# Mutating a nanobody against an S24 family peptidase

A tryptophan on a strand of the Pasteurella multocida S24 family peptidase marks this site, amid leucines, a valine, a phenylalanine and nearby loops. All structures and outcomes here are model predictions, not experimental findings.

Target: NGEEDGGYFHIASDMLPHDIDTANLLAYLHLGDSMNPLFQDNDVLLINKLDKEIKMDFPFLLEFSGYSGVKKVSRNDFSNEYIIHSENKDFLPIYKPQNEVTIIGRVIWCSRFI

Starting nanobody: QVQLQESGGGLVQPGGSLRLSCAASGSDFEIFLAGWYRQAPGKQREQVATINNDDITNYADSVKGRFTISRDNAKNTVYLQMNSLKPEDTAVYYCNAFFLDSSGSAINSWGQGTQVTVSS

Computed backbone of the complex, before any changes:
Amino acid sequence: NGEEDGGYFHIASDMLPHDIDTANLLAYLHLGDSMNPLFQDNDVLLINKLDKEIKMDFPFLLEFSGYSGVKKVSRNDFSNEYIIHSENKDFLPIYKPQNEVTIIGRVIWCSRFI
Amino acid sequence: QVQLQESGGGLVQPGGSLRLSCAASGSDFEIFLAGWYRQAPGKQREQVATINNDDITNYADSVKGRFTISRDNAKNTVYLQMNSLKPEDTAVYYCNAFFLDSSGSAINSWGQGTQVTVSS
Repeated sequence: NGEEDGGYFHIASDMLPHDIDTANLLAYLHLGDSMNPLFQDNDVLLINKLDKEIKMDFPFLLEFSGYSGVKKVSRNDFSNEYIIHSENKDFLPIYKPQNEVTIIGRVIWCSRFI
Repeated sequence: QVQLQESGGGLVQPGGSLRLSCAASGSDFEIFLAGWYRQAPGKQREQVATINNDDITNYADSVKGRFTISRDNAKNTVYLQMNSLKPEDTAVYYCNAFFLDSSGSAINSWGQGTQVTVSS
């Protein structure tokens, strides 16, 4: 899919046009294998801090219970919870009350370095 | 293009301190993520500390509480203050930085490395 098409040093998409306001972007170093194969250990991700609207299958940078990292998030409004899940199927979903999770922003780009 | 130049390495006794500097030079760039990595002989290069454009830092467990990463954007310089140094901190330390230039192109650059040796 499009989120995994980045190469080393290359921002291959037009998502960063000349007029993009970089004041609302942050870089995040992804570590570990929980988002394999979408994001791999040592990938550098760009996070749009203005996009915090949860939609299924979008990866977000988030924090809860001392954890900080990138996961996919979906909502259960009946239970007022987020379902926090990893791309890597070996990792089980985590259920948290929505008020215990801080959504920092949506991952909009990935690059991979050696 | 952007060039990274490390300095501040050397020989120090256990318990001592060193401050590494990584100066970035070039035109029309913004550092979004910078960090220090180290490689001891026969080992893989490992992340030591990183700092992003919101000043969010990450540290390897082995250096937490002893090392501090910081940056000075006016000087385009990233620092690693290393306190309470131990023989296992002996390694070549490399600066790494992720840049966005004014056209939105992403660039990752490495310095040449600076040797830190902790020995009595």

Numbering is sequential along each chain, not an antibody scheme. Every mutation is in the binder, and each candidate is built on the running best.

## F32L/G104K/A106V

Q: Phe32 in CDR1 rests on target Thr22 and Leu25. In CDR3, Gly104 grazes target Leu16 and Ala106 meets Trp109. Verdict on F32L/G104K/A106V?

A: Predicted to be highly beneficial; this becomes the running best. In a shifted pose, Leu32 meets target Leu46. Lys104 hydrogen-bonds to the target backbone at Leu16, His18 and Ile20, while Val106 bonds backbone to backbone with Asp14 and touches Leu16 and Trp109. Anchoring this target loop plausibly outweighs the lost salt bridge from binder Asp54 to target Lys49.

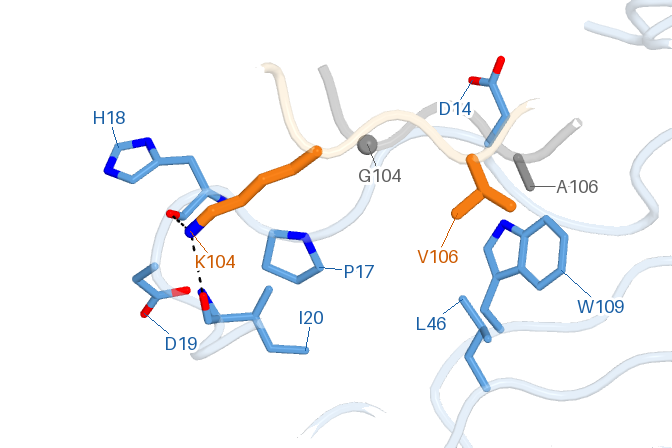
G104K and A106V near target His18, Ile20 and Trp109, with old side chains gray, new ones orange and target residues blue. Dashes in these pictures mark polar contacts in a single prediction; some don't hold up in repeat predictions, and the text doesn't count them.

## N58S/S105F/N108H

Q: Asn58 in CDR2 contacts target Leu29. In CDR3, Ser105 brushes target Asp14 and Met15, and Asn108 lies along Asp5, Gly6 and Tyr8, its backbone bonding to Asp5. Is N58S/S105F/N108H likely to make the binder stickier?

A: No, it is predicted to be less sticky. Phe105 settles against target Asp14 and Met15, and His108 moves to Phe113, but Ser58 only skims Leu31. Binder Asn53 and Phe98 lose target Leu26 and Tyr8, respectively. The salt bridge returns, apparently without compensating.

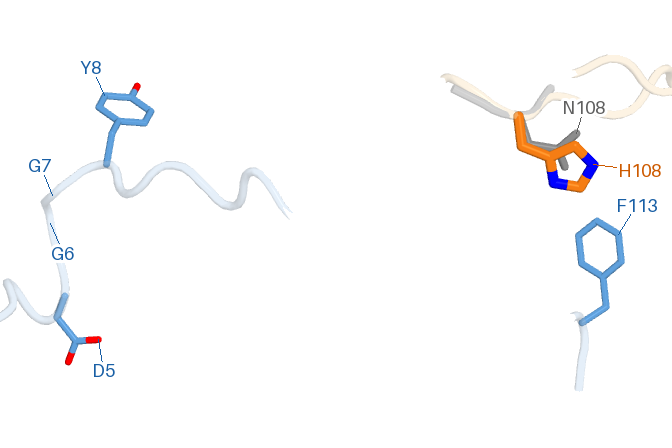
N108H near target Asp5, Tyr8 and Phe113.

## L33I/D54G/N108R

Q: Leu33 in CDR1 touches target Val44, Asp54 in CDR2 touches Leu26, and Asn108 lies along Asp5, Gly6 and Tyr8. If L33I/D54G/N108R were the only difference, would predicted binding stay the same?

A: No, it would increase, making this the running best. The pose shifts, and Ile33 spans target Ala27, Tyr28, Leu29 and Val44. Gly54 hardly reaches Leu26, while Arg108 joins binder Phe98 on target Phe113. Broader nonpolar coverage of the strands may explain the gain, though no mutation is isolated.

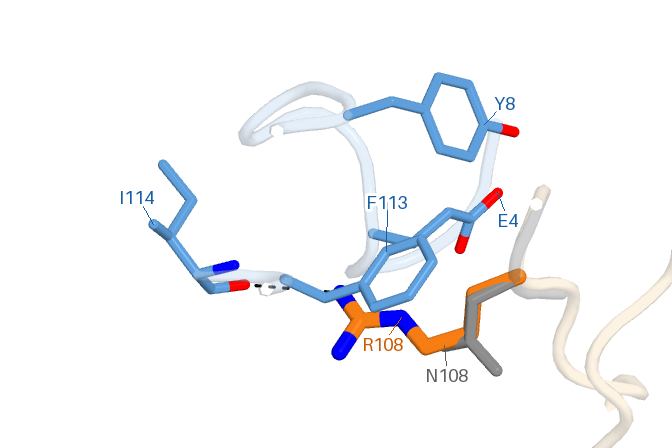
N108R near target Tyr8 and Phe113, with the old binder laid onto the new pose.

## L32I/N52V/N53W

Q: Leu32 now touches target Ala27. In CDR2, Asn52 hydrogen-bonds to the backbone of target Ala27, and Asn53 to that of Leu25 and Ala27. Is L32I/N52V/N53W expected to bind less or more avidly than the running best?

A: Far less avidly, with no reliable pose predicted. Valine cannot make side-chain hydrogen bonds and tryptophan is much bulkier than asparagine, so the grip on the target backbone probably fails.

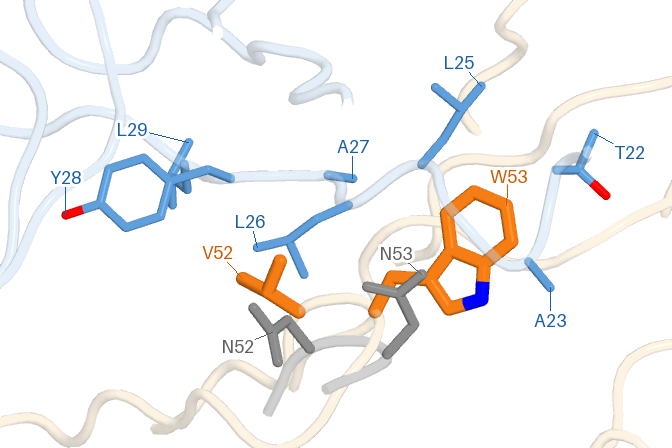
N52V and N53W beside target Leu25, Leu26 and Ala27.

## N52K/K104N/R108K

Q: Asn52 bonds to target Ala27, Lys104 touches Leu16 and bonds to the His18 backbone, and Arg108 rests on Phe113. What happens to binding with N52K/K104N/R108K?

A: Predicted binding deteriorates sharply, and the binder finds no convincing placement. Lysine may be too long at 52 and asparagine too short at 104.

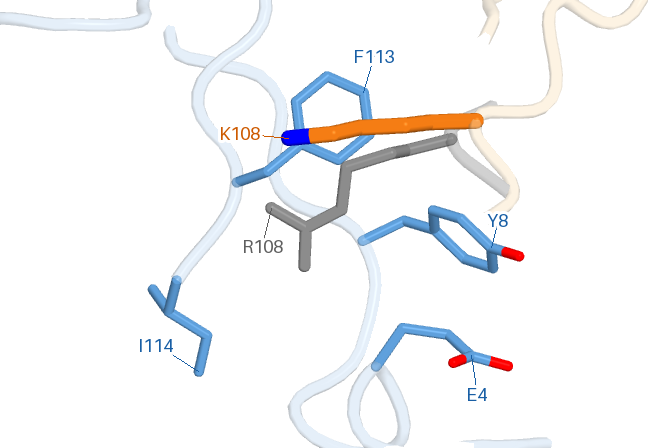
R108K near target Tyr8 and Phe113, with the variant laid onto the earlier pose.

## L32I/S103L/R108V

Q: Leu32 meets target Ala27, Ser103 in CDR3 grazes Met15, and Arg108 meets Phe113. Verdict on L32I/S103L/R108V?

A: Predicted to be severely detrimental, leaving no trustworthy pose. Valine lacks arginine's reach and charge, which may matter, but there are no contacts to confirm a cause.

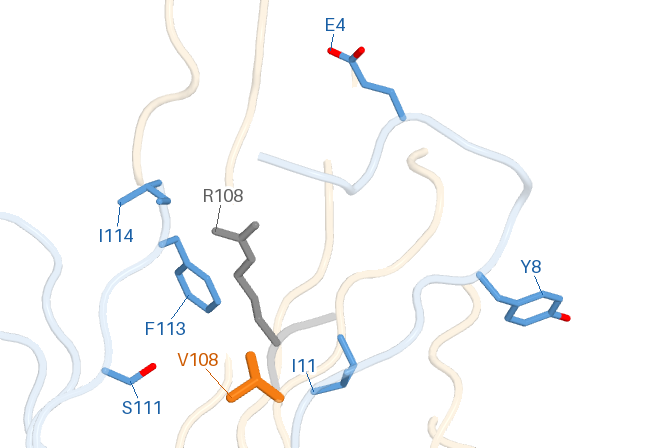
R108V near target Ser111, Phe113 and Ile114.

## N52F/N58K/K104F

Q: Asn52 and Lys104 bond to the target backbone at Ala27 and His18, while Asn58 skims Leu31. Is N52F/N58K/K104F likely to make the binder stickier?

A: No, it is predicted to be far less sticky, and its placement is uncertain. Phenylalanine side chains cannot donate those hydrogen bonds, so CDR2 and CDR3 may both lose a hold.

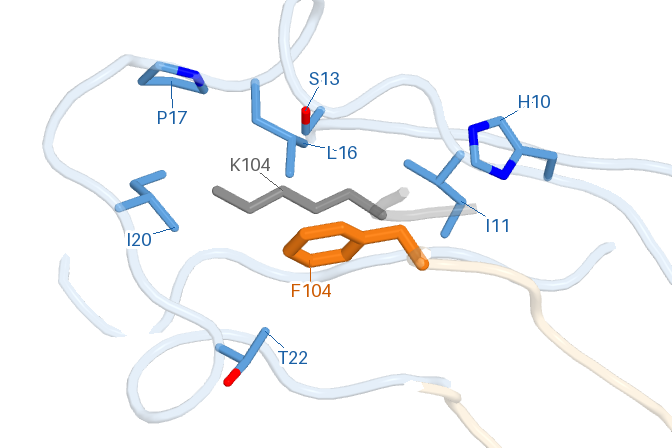
K104F near target Leu16, Pro17 and Ile20.

## I33F/N52A/F98L

Q: Ile33 covers target Ala27 through Leu29 and Val44, Asn52 bonds to Ala27, and Phe98 in CDR3 touches Val44 and Phe113. With I33F/N52A/F98L as the only difference, would predicted binding stay the same?

A: Yes, roughly, so the running best stands. In a shifted pose, Phe33 keeps target Ala27, Leu29 and Val44, Ala52 nestles against Ala27, and Leu98 moves to Leu46 and Trp109. Binder Tyr37 picks up target Phe113. The Asn52 hydrogen bond thus seems dispensable when a small replacement comes with repacking nearby.

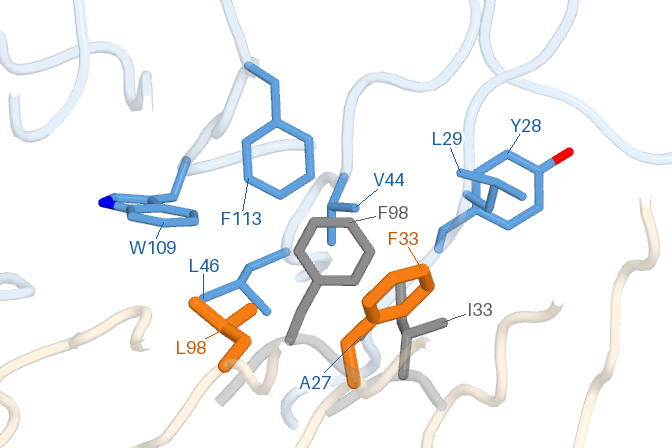
I33F and F98L near target Leu29, Val44, Leu46 and Trp109.

## T50S/I107M/R108K

Q: Thr50 in CDR2 brushes target Leu29, Ile107 in CDR3 rests on Tyr8, and Arg108 on Phe113. Should T50S/I107M/R108K bind less or more avidly than the running best?

A: Less avidly, by prediction. Lys108 keeps target Phe113, but Ser50 has no lasting contact and Met107 leaves Tyr8, only grazing Phe113. Losing the Tyr8 contact is a plausible cost.

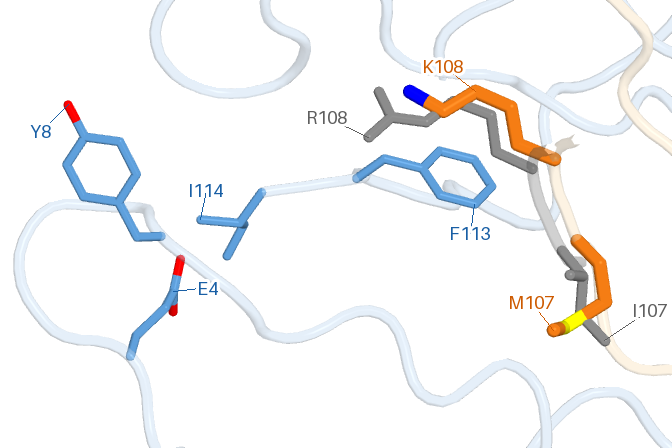
I107M and R108K near target Tyr8 and Phe113.

## N53D/K104G/I107R

Q: Asn53 bonds to the backbone of target Leu25 and Ala27, Lys104 to that of His18, and Ile107 touches Tyr8. What happens to binding with N53D/K104G/I107R?

A: Predicted binding deteriorates greatly. The pose shifts: Arg107 keeps target Tyr8, but Asp53 only skims the strand, and the Gly104 backbone bonds to His10 and Ile11 instead. Aspartate cannot donate to backbone carbonyls and glycine has no side chain, which likely releases both anchors.

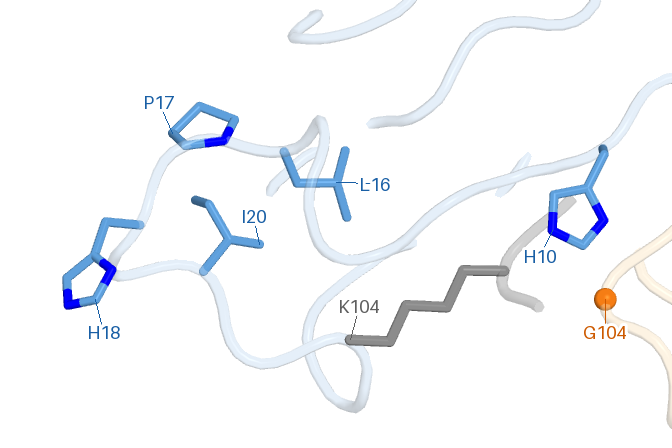
K104G near target His10, Leu16 and His18.

## L32I/F98I/S103M

Q: Leu32 contacts target Ala27, Phe98 contacts Val44 and Phe113, and Ser103 brushes Met15. Verdict on L32I/F98I/S103M?

A: Predicted to be detrimental. All three replacements keep the same partners, so the contacts do not explain the decline. They do show that Ile32 is compatible with a modelled pose.

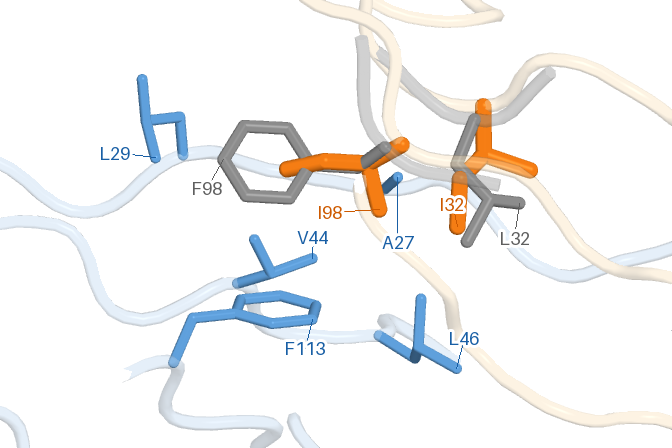
L32I and F98I near target Ala27, Val44 and Phe113.

## N52D/L100I/S103A

Q: Asn52 bonds to target Ala27, Leu100 in CDR3 leans on Leu16, and Ser103 grazes Met15. Is N52D/L100I/S103A likely to make the binder stickier?

A: No, it is predicted to be much less sticky, with no dependable pose. A negative charge at 52 may be repelled by target backbone carbonyls, though the other mutations could contribute.

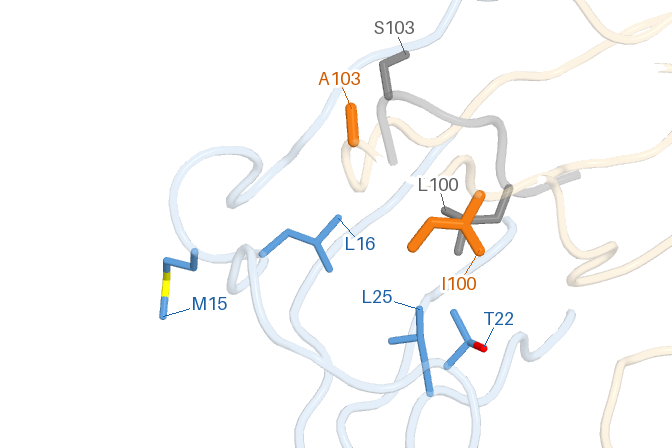
L100I and S103A near target Met15 and Leu16.

## F98L/S105V/V106I

Q: Phe98 touches target Val44 and Phe113, Ser105 skims Met15, and Val106 touches Ser111 and Phe113. With F98L/S105V/V106I as the only difference, would predicted binding stay the same?

A: No, it would fall steeply. The pose shifts, Ile106 moves to target Asp14, Leu16 and Trp109, and Leu98 and Val105 make only glancing contacts. Binder Ile33 loses target Tyr28 and Leu29. Leu98 was tolerated alongside Phe33 and Ala52, so the combination probably loosens the packing.

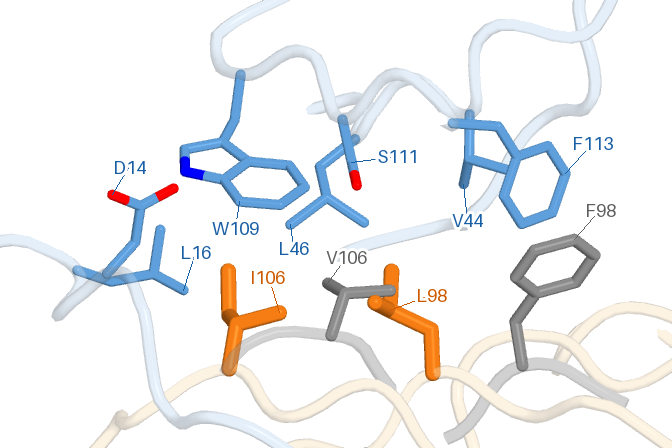
F98L and V106I near target Leu16, Val44 and Trp109.

## L32V/I107S/R108I

Q: Leu32 rests on target Ala27, Ile107 on Tyr8, and Arg108 on Phe113. Is L32V/I107S/R108I expected to bind less or more avidly than the running best?

A: Far less avidly, with no credible arrangement predicted. Every side chain shrinks, perhaps leaving target Tyr8 and Phe113 poorly covered.

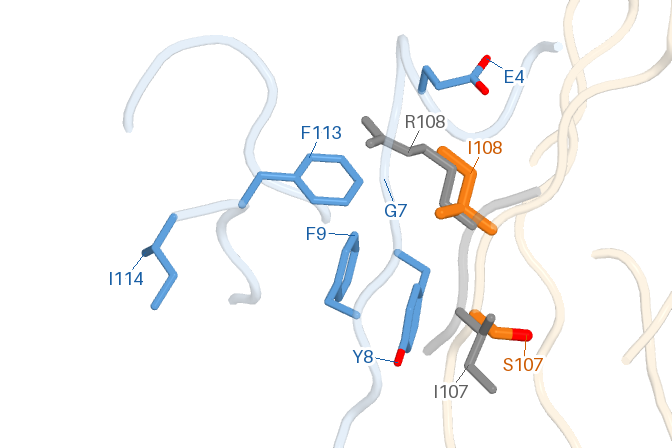
I107S and R108I near target Tyr8 and Phe113.

## F98Y/S105T/R108G

Q: Phe98 meets target Val44 and Phe113, Ser105 brushes Met15, and Arg108 meets Phe113. What happens to binding with F98Y/S105T/R108G?

A: Predicted binding deteriorates. Tyr98 adds target Trp109 and a hydrogen bond to Ser111, Thr105 stays peripheral, and Gly108 trades Phe113 for a backbone bond with Ala12. As the pose shifts, binder Ile33 loses target Tyr28 and Val106 loses Ser111, possibly outweighing the new bonds.

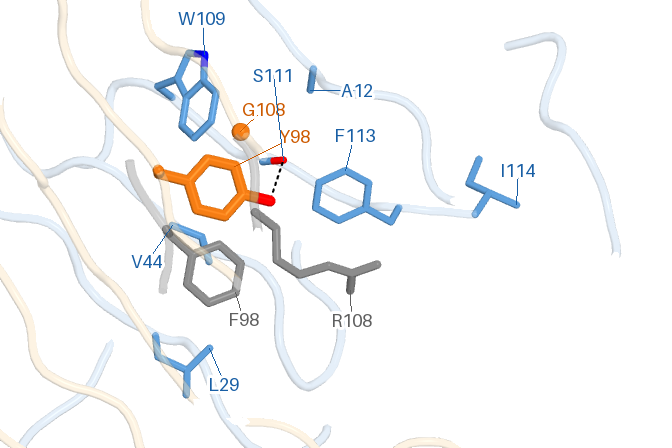
F98Y and R108G near target Ala12, Ser111 and Phe113.

## N52W/V106L/I107Y

Q: Asn52 bonds to target Ala27, Val106 touches Ser111 and Phe113, and Ile107 touches Tyr8. Verdict on N52W/V106L/I107Y?

A: Predicted to be strongly detrimental, without a settled pose. All three side chains grow, so crowding is plausible, particularly at 52.

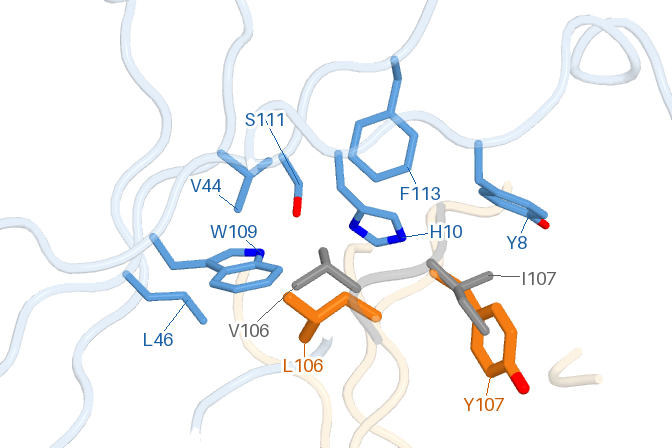
V106L and I107Y near target Tyr8, Trp109 and Phe113, with the variant laid onto the earlier pose.

## What the predictions favor

The overall best carries F32L/L33I/D54G/G104K/A106V/N108R. It is predicted to bind far better than the start, with moderate confidence in its interface.

Final nanobody: QVQLQESGGGLVQPGGSLRLSCAASGSDFEILIAGWYRQAPGKQREQVATINNGDITNYADSVKGRFTISRDNAKNTVYLQMNSLKPEDTAVYYCNAFFLDSSKSVIRSWGQGTQVTVSS

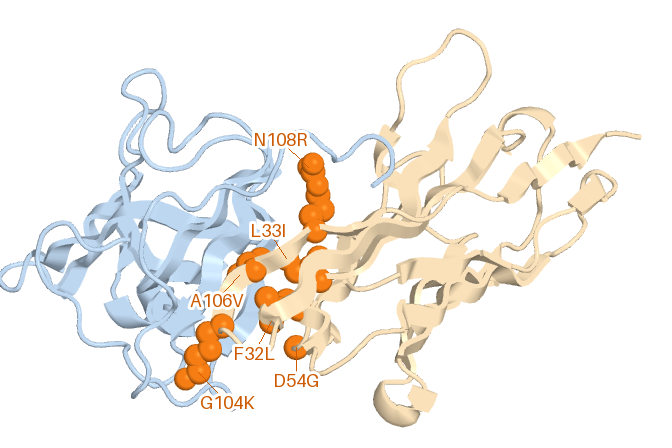
The final complex, target pale blue and binder pale orange, with side chains that differ from the start as orange spheres.

Because mutations came in groups, these preferences are inferences. The predictions favor nonpolar binder side chains over the target strands: Leu32 and Ile33 around target Ala27 through Leu29, and Phe98 and Val106 across Val44, Ser111 and Phe113. Binder Leu100 and Ile107 cover target Leu16 and Tyr8, and a long Arg108 reaches Phe113.

Exposed target backbone appears to want hydrogen-bond donors: binder Asn52 and Asn53 at the Leu25 to Ala27 strand, and Lys104 at His18. Alanine can be tolerated at 52.

The predictions argue against bulky, branched or charged residues at 52, aspartate or tryptophan at 53, replacing Lys104, enlarging Val106 and shortening Arg108. An added hydrogen bond or salt bridge seems a poor trade when the surrounding packing loosens.